The target is 4a-hydroxytetrahydrobiopterin dehydratase from Marinifilum.

Target sequence: MNILLEQGWSEIDSKLIKNYVLSDFTHAIKFINLIAEDAEKVDHHPDIKLYKYKNVRVTLTTHSKRRITEKDISLAKQIDKIFDSIN

Starting nanobody, numbered sequentially along the chain: QVQLVESGGGLVQAGGSLRLSCAASGRTLKNFDMAWFRQAPGKEREFVAAVDVAGDADYADSVKGRFTISRDNAKNTVFLQMNSLKPEDTAVYYCAASLDDVEYFEPSKFSYWGQGTQVTVSS

Here is the predicted structure of the unmutated complex.
């Protein structure tokens, strides 16, 4: 948890939220597709919003538990790695 | 969950400058779109300036070229530099925050508000 907060995640209303700014629309779409691949592998899916063509907001929570779980924390760390790989 | 506190208001001569600050506590502002609104007596609250999470700024036509909005995520603070102040800039200035992308700068799109700080510009 502390490392995610240091990496720019916010914990609000039992959700982890982070906004990413990509270089352009194509990189934003690529980022989302890479997130989707990992989400399918672990069967845990974030809410993802692309807006202002280059901004991606990721929201993670475990809906069935109505709280942040280890699944959310683990995927959040992986999403940061994906971002670093393409940015 | 986010508490916003404005400061830096006061009385200033026309043509003068002021710098407003909006400090947040409780949560980092990093993931929020931030804006300044103002409300003069007997008028509706109006948009002044906004800065998104990417640092891109938007301004009302009436302040463009005179005001500059900025954010310092390390200090968890948003600023409004107001130059070339006019008597019509007299108002209570409010800091506001939104987790959603704000396409139209309507007050209803912002979930968190400060208490406001008075700016008075004398002739």

All structures and binding changes here are computed predictions, not laboratory observations.

Problem: Binder Arg27 hydrogen-bonds to the backbone of target Glu11, and binder Asp33 grazes target Lys52. What do the CDR1 swaps p.Arg27Met and p.Asp33Lys do?

Solution: They are predicted to destabilize the complex, so the starting nanobody remains the working design. No reliable pose emerges. A lost hydrogen bond or repulsion between lysines could be responsible.

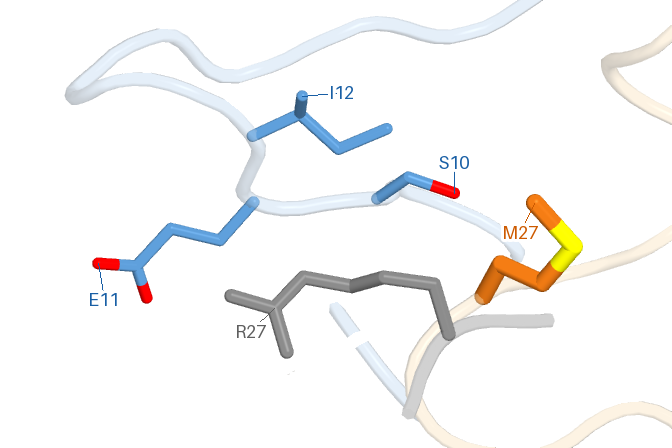
The swap p.Arg27Met, with the old side chain gray, the new one orange and target Ser10, Glu11 and Ile12 blue. The close-ups each come from a single predicted structure, whose polar contacts are dashed; the text goes by what most predictions agree on, which may be fewer bonds.

Problem: In CDR2, Ala54 rests against target Val21. How does p.Ala54Val fare?

Solution: This candidate is predicted to destabilize the complex and is dropped. Without a dependable pose, the cause stays unclear.

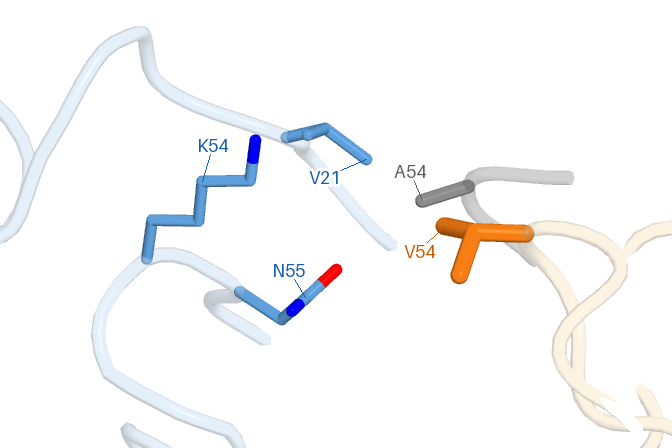
The swap p.Ala54Val with target Val21, Lys54 and Asn55.

Problem: In CDR1, Lys30 brushes target Gln7 and Gly8, while binder Asn31 hydrogen-bonds to target Ser10 and the backbones of Gly8, Ile17 and Asn19. What follows from p.Lys30His with p.Asn31Leu?

Solution: The pair is predicted to destabilize the complex and is discarded. The pose is uncertain, but leucine's side chain cannot make asparagine's hydrogen bonds, a plausible cost.

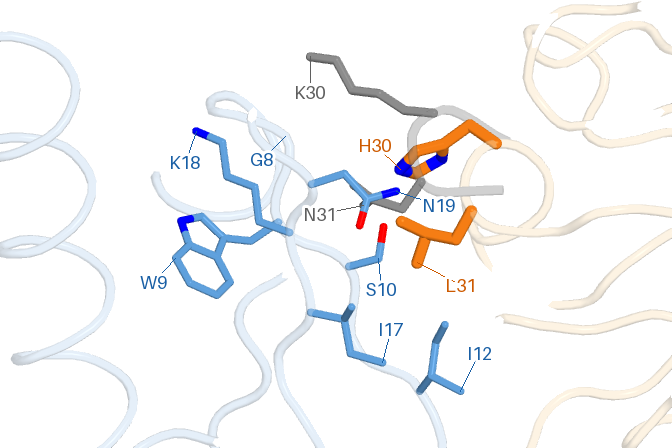
The swaps p.Lys30His and p.Asn31Leu near target Gly8, Ser10, Ile17 and Asn19.

Problem: CDR1 residues Thr28 and Phe32 respectively skim target Ser10 and lie against target Ile12. What about p.Thr28Leu with p.Phe32Leu?

Solution: Predicted to stabilize the complex, this candidate becomes the working design. Both leucines contact target Ile12, and binder Arg27 trades its bond to target Glu11 for a backbone bond to Ser10. Covering the hydrophobic isoleucine may outweigh the lost salt bridge between binder Asp101 and target Lys49, though neither swap is tested alone.

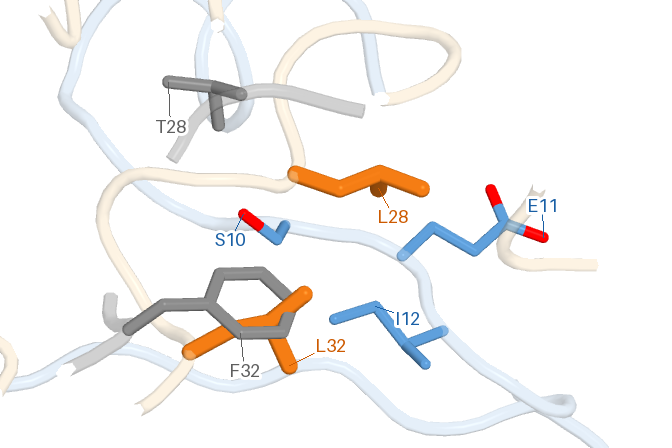
The swaps p.Thr28Leu and p.Phe32Leu beside target Ser10, Glu11 and Ile12.

Problem: Binder Asn31 holds its hydrogen-bond network, while Leu99 in CDR3 touches target Ile12 and Ile17 and bonds through its backbone to target Arg57. What do p.Asn31Asp and p.Leu99Asn bring?

Solution: They are predicted to destabilize the complex severely and are rejected. No trustworthy pose results. Aspartate's side chain cannot donate hydrogen bonds to backbone carbonyls, and polar asparagine suits isoleucines poorly, so either swap may contribute.

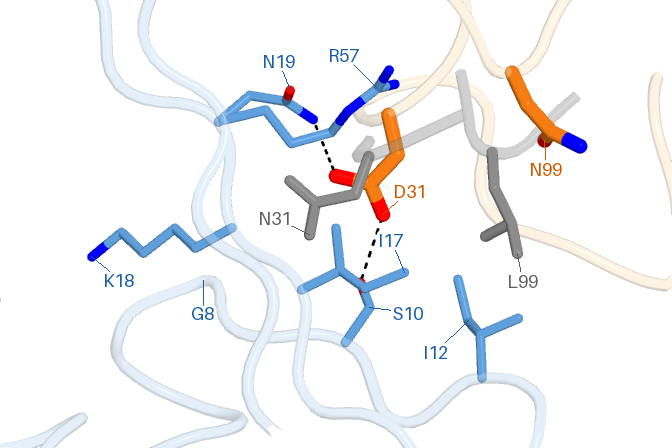
The swaps p.Asn31Asp and p.Leu99Asn with target Ile12, Ile17, Asn19 and Arg57.

Problem: In CDR3, Asp101 contacts target Tyr51 and pairs with target Lys52, and binder Tyr112 hydrogen-bonds to target Asp13. How do p.Asp101Glu and p.Tyr112Lys fare?

Solution: The working design stays, as these swaps are predicted to destabilize the complex. The glutamate forms a salt bridge with target Lys49, and the lysine forms one with target Asp13. These contacts do not explain the result, although salt bridges between flexible side chains often yield little.

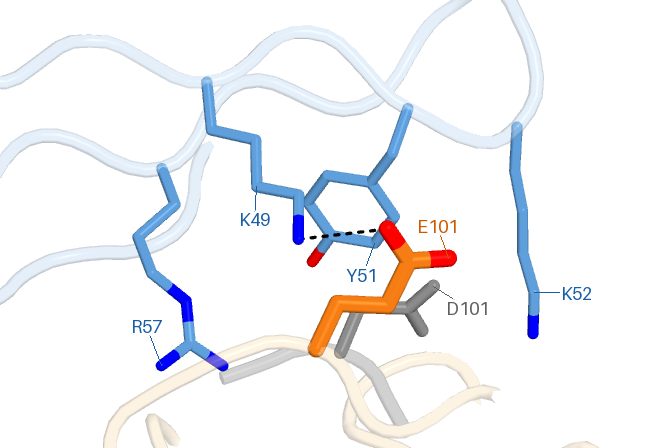
The swap p.Asp101Glu among target Lys49, Tyr51, Lys52 and Arg57.

Problem: Val53 in CDR2 leans on target Asn19, and binder Leu99 on target Ile12 and Ile17. What happens with p.Val53Asn and p.Leu99Trp?

Solution: The combination is predicted to destabilize the complex and is set aside. It cannot be placed reliably, so crowding by the bulky tryptophan is only a guess.

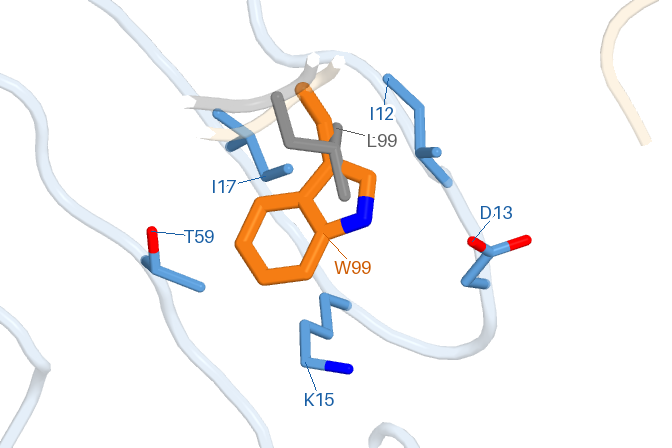
The swap p.Leu99Trp near target Ile12, Asp13 and Ile17.

Problem: The backbone of binder Arg27 bonds to target Ser10, and Asp52 in CDR2 forms a salt bridge with target Lys52. What is the effect of p.Arg27Phe with p.Asp52Tyr?

Solution: Together they are predicted to destabilize the complex, and neither is kept. Phenylalanine reaches target Ile12 while binder Leu28 and Leu32 lose it, and tyrosine lies against target Lys52 without pairing charges. Displaced leucines or the missing acid may matter, even though binder Asp56 now pairs with that lysine.

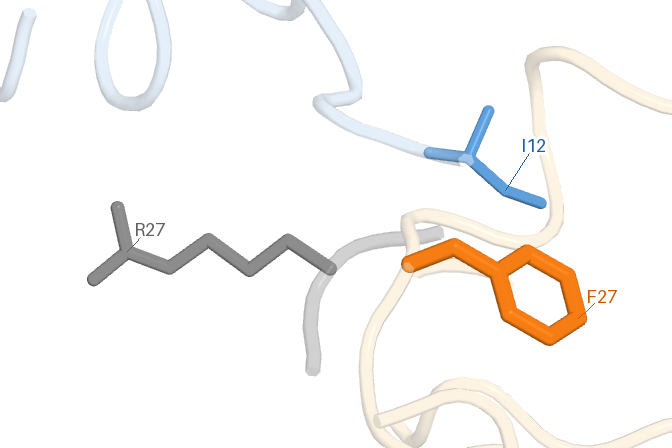
The swap p.Arg27Phe beside target Ile12, with the old binder overlaid on the new pose.

Problem: Binder Ala54 now has no lasting target contact, while binder Leu99 still meets target Ile12 and Ile17. What comes of p.Ala54Val with p.Leu99Ile?

Solution: This pairing is predicted to stabilize the complex, and both swaps carry forward. Isoleucine keeps leucine's contacts, valine lightly touches target Val21, Lys52 and Asn55, and binder Asp56 replaces Asp101 as a partner of target Lys52. Since the valine alone fares poorly earlier, isoleucine's shape may be what helps, but the background has also changed.

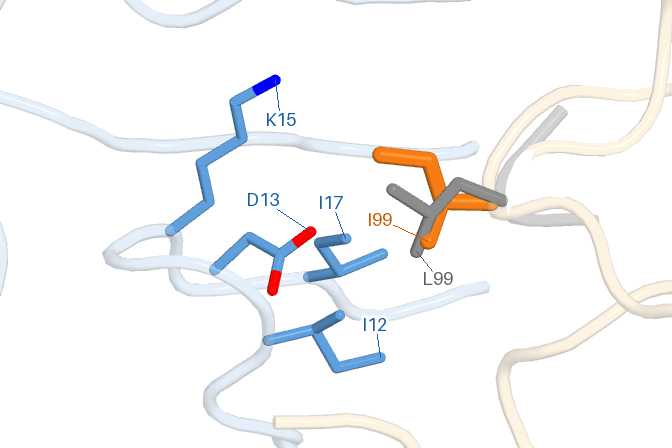
The swap p.Leu99Ile with target Ile12, Asp13, Lys15 and Ile17.

Problem: Binder Asn31 bonds to target Gly8, Ser10, Ile17 and Asn19, and binder Tyr112 to target Asp13. What do p.Asn31Trp and p.Tyr112His do?

Solution: They are predicted to destabilize the complex greatly and are abandoned. No credible pose is found. Losing the asparagine's network is a likely cause, with histidine's share unknown.

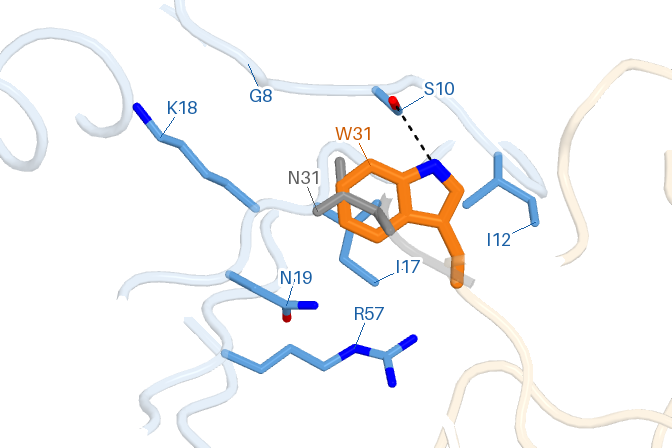
The swap p.Asn31Trp amid target Gly8, Ser10, Ile17 and Asn19.

Problem: Binder Tyr112 both rests on and hydrogen-bonds to target Asp13. How does p.Tyr112Met fare alone?

Solution: Methionine is predicted to destabilize the complex, so tyrosine stays. The new side chain contacts target Ile12 instead, suggesting that extra hydrophobic contact does not repay the loss of tyrosine's ring and hydroxyl.

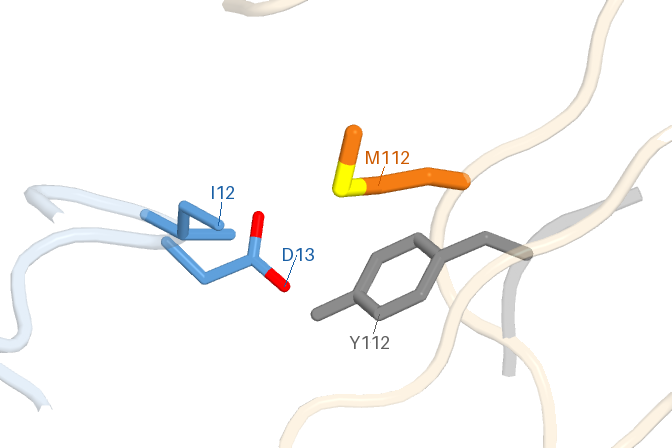
The swap p.Tyr112Met next to target Ile12 and Asp13.

Problem: Binder Lys30 lies against target Gly8, and Ser98 in CDR3 has no persistent target partner. What about p.Lys30His with p.Ser98Thr?

Solution: The candidate is predicted to stabilize the complex and takes over as the working design. Histidine keeps the contact with target Gly8 and adds a hydrogen bond to its backbone. That bond may help, although threonine, still without a partner, could act through loop shape.

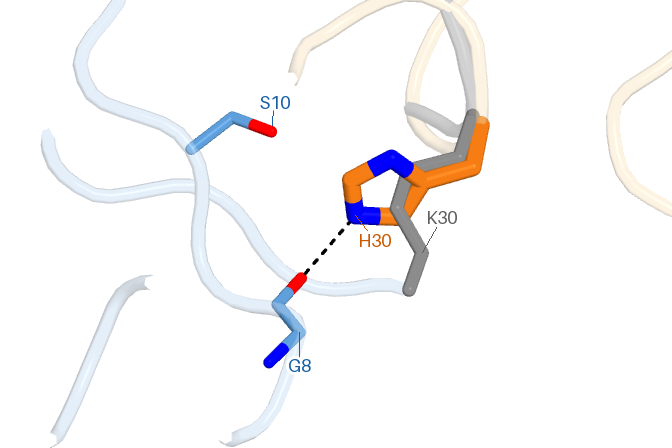
The swap p.Lys30His by target Gly8 and Ser10.

Problem: Binder Asn31 retains its network, and binder Ile99 touches target Ile12 and Ile17. What results from p.Asn31Leu with p.Ile99Leu?

Solution: These swaps are predicted to destabilize the complex sharply and are not adopted. Position 99 keeps its contacts. Binder Leu31 touches target Ile17 and makes a backbone bond to target Arg57, but the network disappears, along with contacts from binder Arg27, His30 and Leu32. Asparagine probably anchors the whole loop.

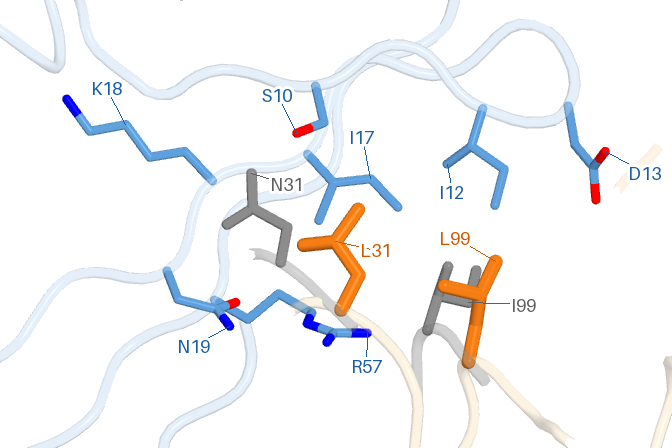
The swaps p.Asn31Leu and p.Ile99Leu near target Ile12, Ile17, Asn19 and Arg57.

Problem: Unlike the extensively bonded Asn31, Met34 in CDR1 makes no sustained target contact. What if p.Asn31Leu comes with p.Met34Ile?

Solution: This candidate too is predicted to destabilize the complex strongly, leaving the working design unchanged. The isoleucine finds no target partner, and the same CDR1 contacts vanish. The repeated pattern points to the shared swap at position 31.

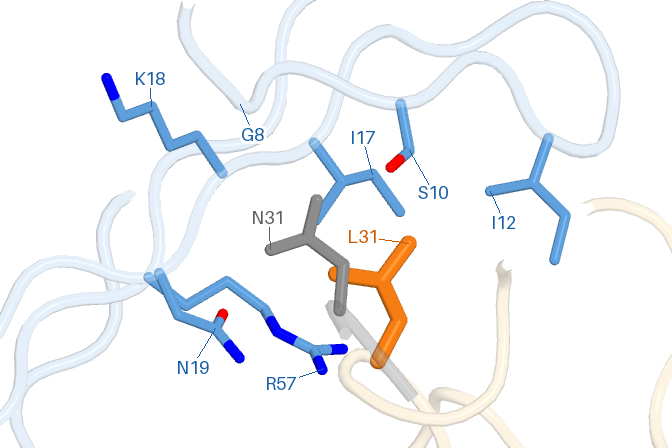
The swap p.Asn31Leu with target Gly8, Ser10, Ile17 and Asn19.

Problem: Asp33 in CDR1 now lacks any consistent target contact. What does p.Asp33Asn do?

Solution: It is predicted to stabilize the complex and joins the working design. Asparagine has no regular partner either, so contacts do not explain the gain. Removing the charge might alter the loop's shape or electrostatics.

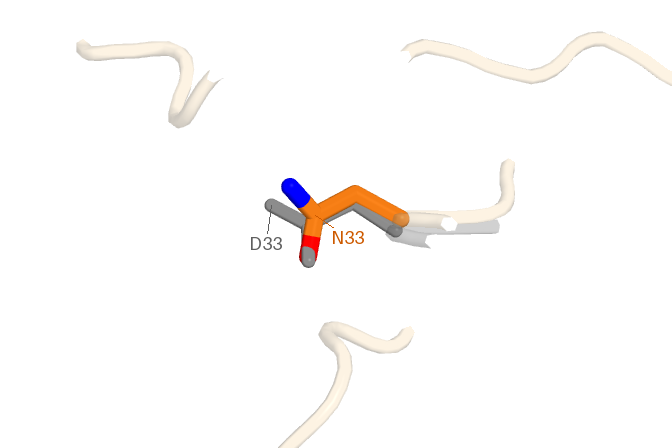
The swap p.Asp33Asn, with no target residue near enough to draw.

Problem: Binder Asp52 pairs with target Lys52, and binder Ile99 sits against target Ile12 and Ile17. How do p.Asp52Glu and p.Ile99Leu fare?

Solution: They are predicted to destabilize the complex and are left out. Both positions keep their partners, but binder Val53 and Asp101 lose target Tyr51, and binder Asp56 loses target Lys52. A longer acid or different branching may shift the neighbouring loops.

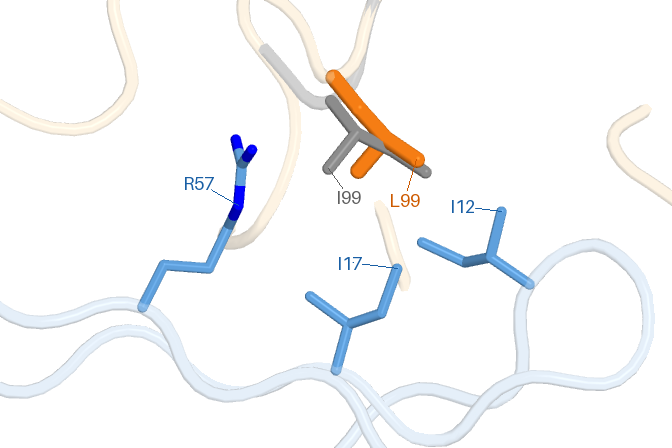
The swap p.Ile99Leu beside target Ile12, Ile17 and Arg57.

The best design overall carries p.Thr28Leu, p.Lys30His, p.Phe32Leu, p.Asp33Asn, p.Ala54Val, p.Ser98Thr and p.Leu99Ile. Together these are predicted to stabilize the complex greatly relative to the start, with moderate confidence in the modelled interface.

Final sequence: QVQLVESGGGLVQAGGSLRLSCAASGRLLHNLNMAWFRQAPGKEREFVAAVDVVGDADYADSVKGRFTISRDNAKNTVFLQMNSLKPEDTAVYYCAATIDDVEYFEPSKFSYWGQGTQVTVSS

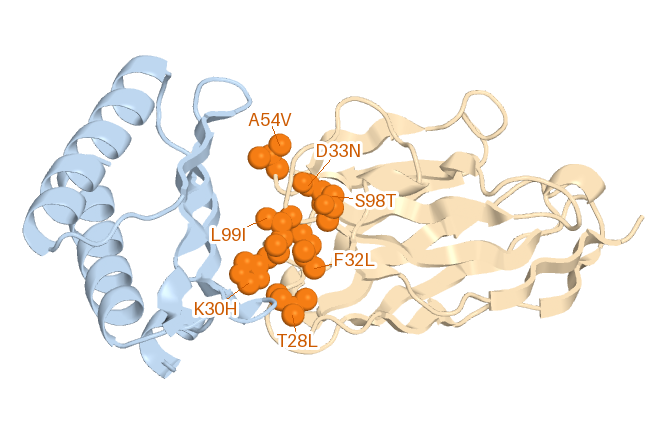
The whole final complex, with the target pale blue, the binder pale orange and changed side chains as orange spheres.

Above all, the predictions favor asparagine at binder position 31, where a small, neutral amide bonds to target Ser10 and the backbones of Gly8, Ile17 and Asn19. They also favor aliphatic side chains around target Ile12: binder Leu28, Leu32 and Ile99, the last also reaching target Ile17. Polar support comes from binder His30 at target Gly8, binder Tyr112 at target Asp13, and binder aspartates 52, 56 and 101 facing the target's basic Lys49, Lys52 and Arg57. At binder position 33, neutral asparagine is preferred to aspartate.

The predictions argue against replacing binder Asn31 or Tyr112. More tentatively, because the swaps come in pairs, they disfavor aromatics at binder positions 27 and 52, polar or very bulky residues at 99, and longer acids at 52 and 101.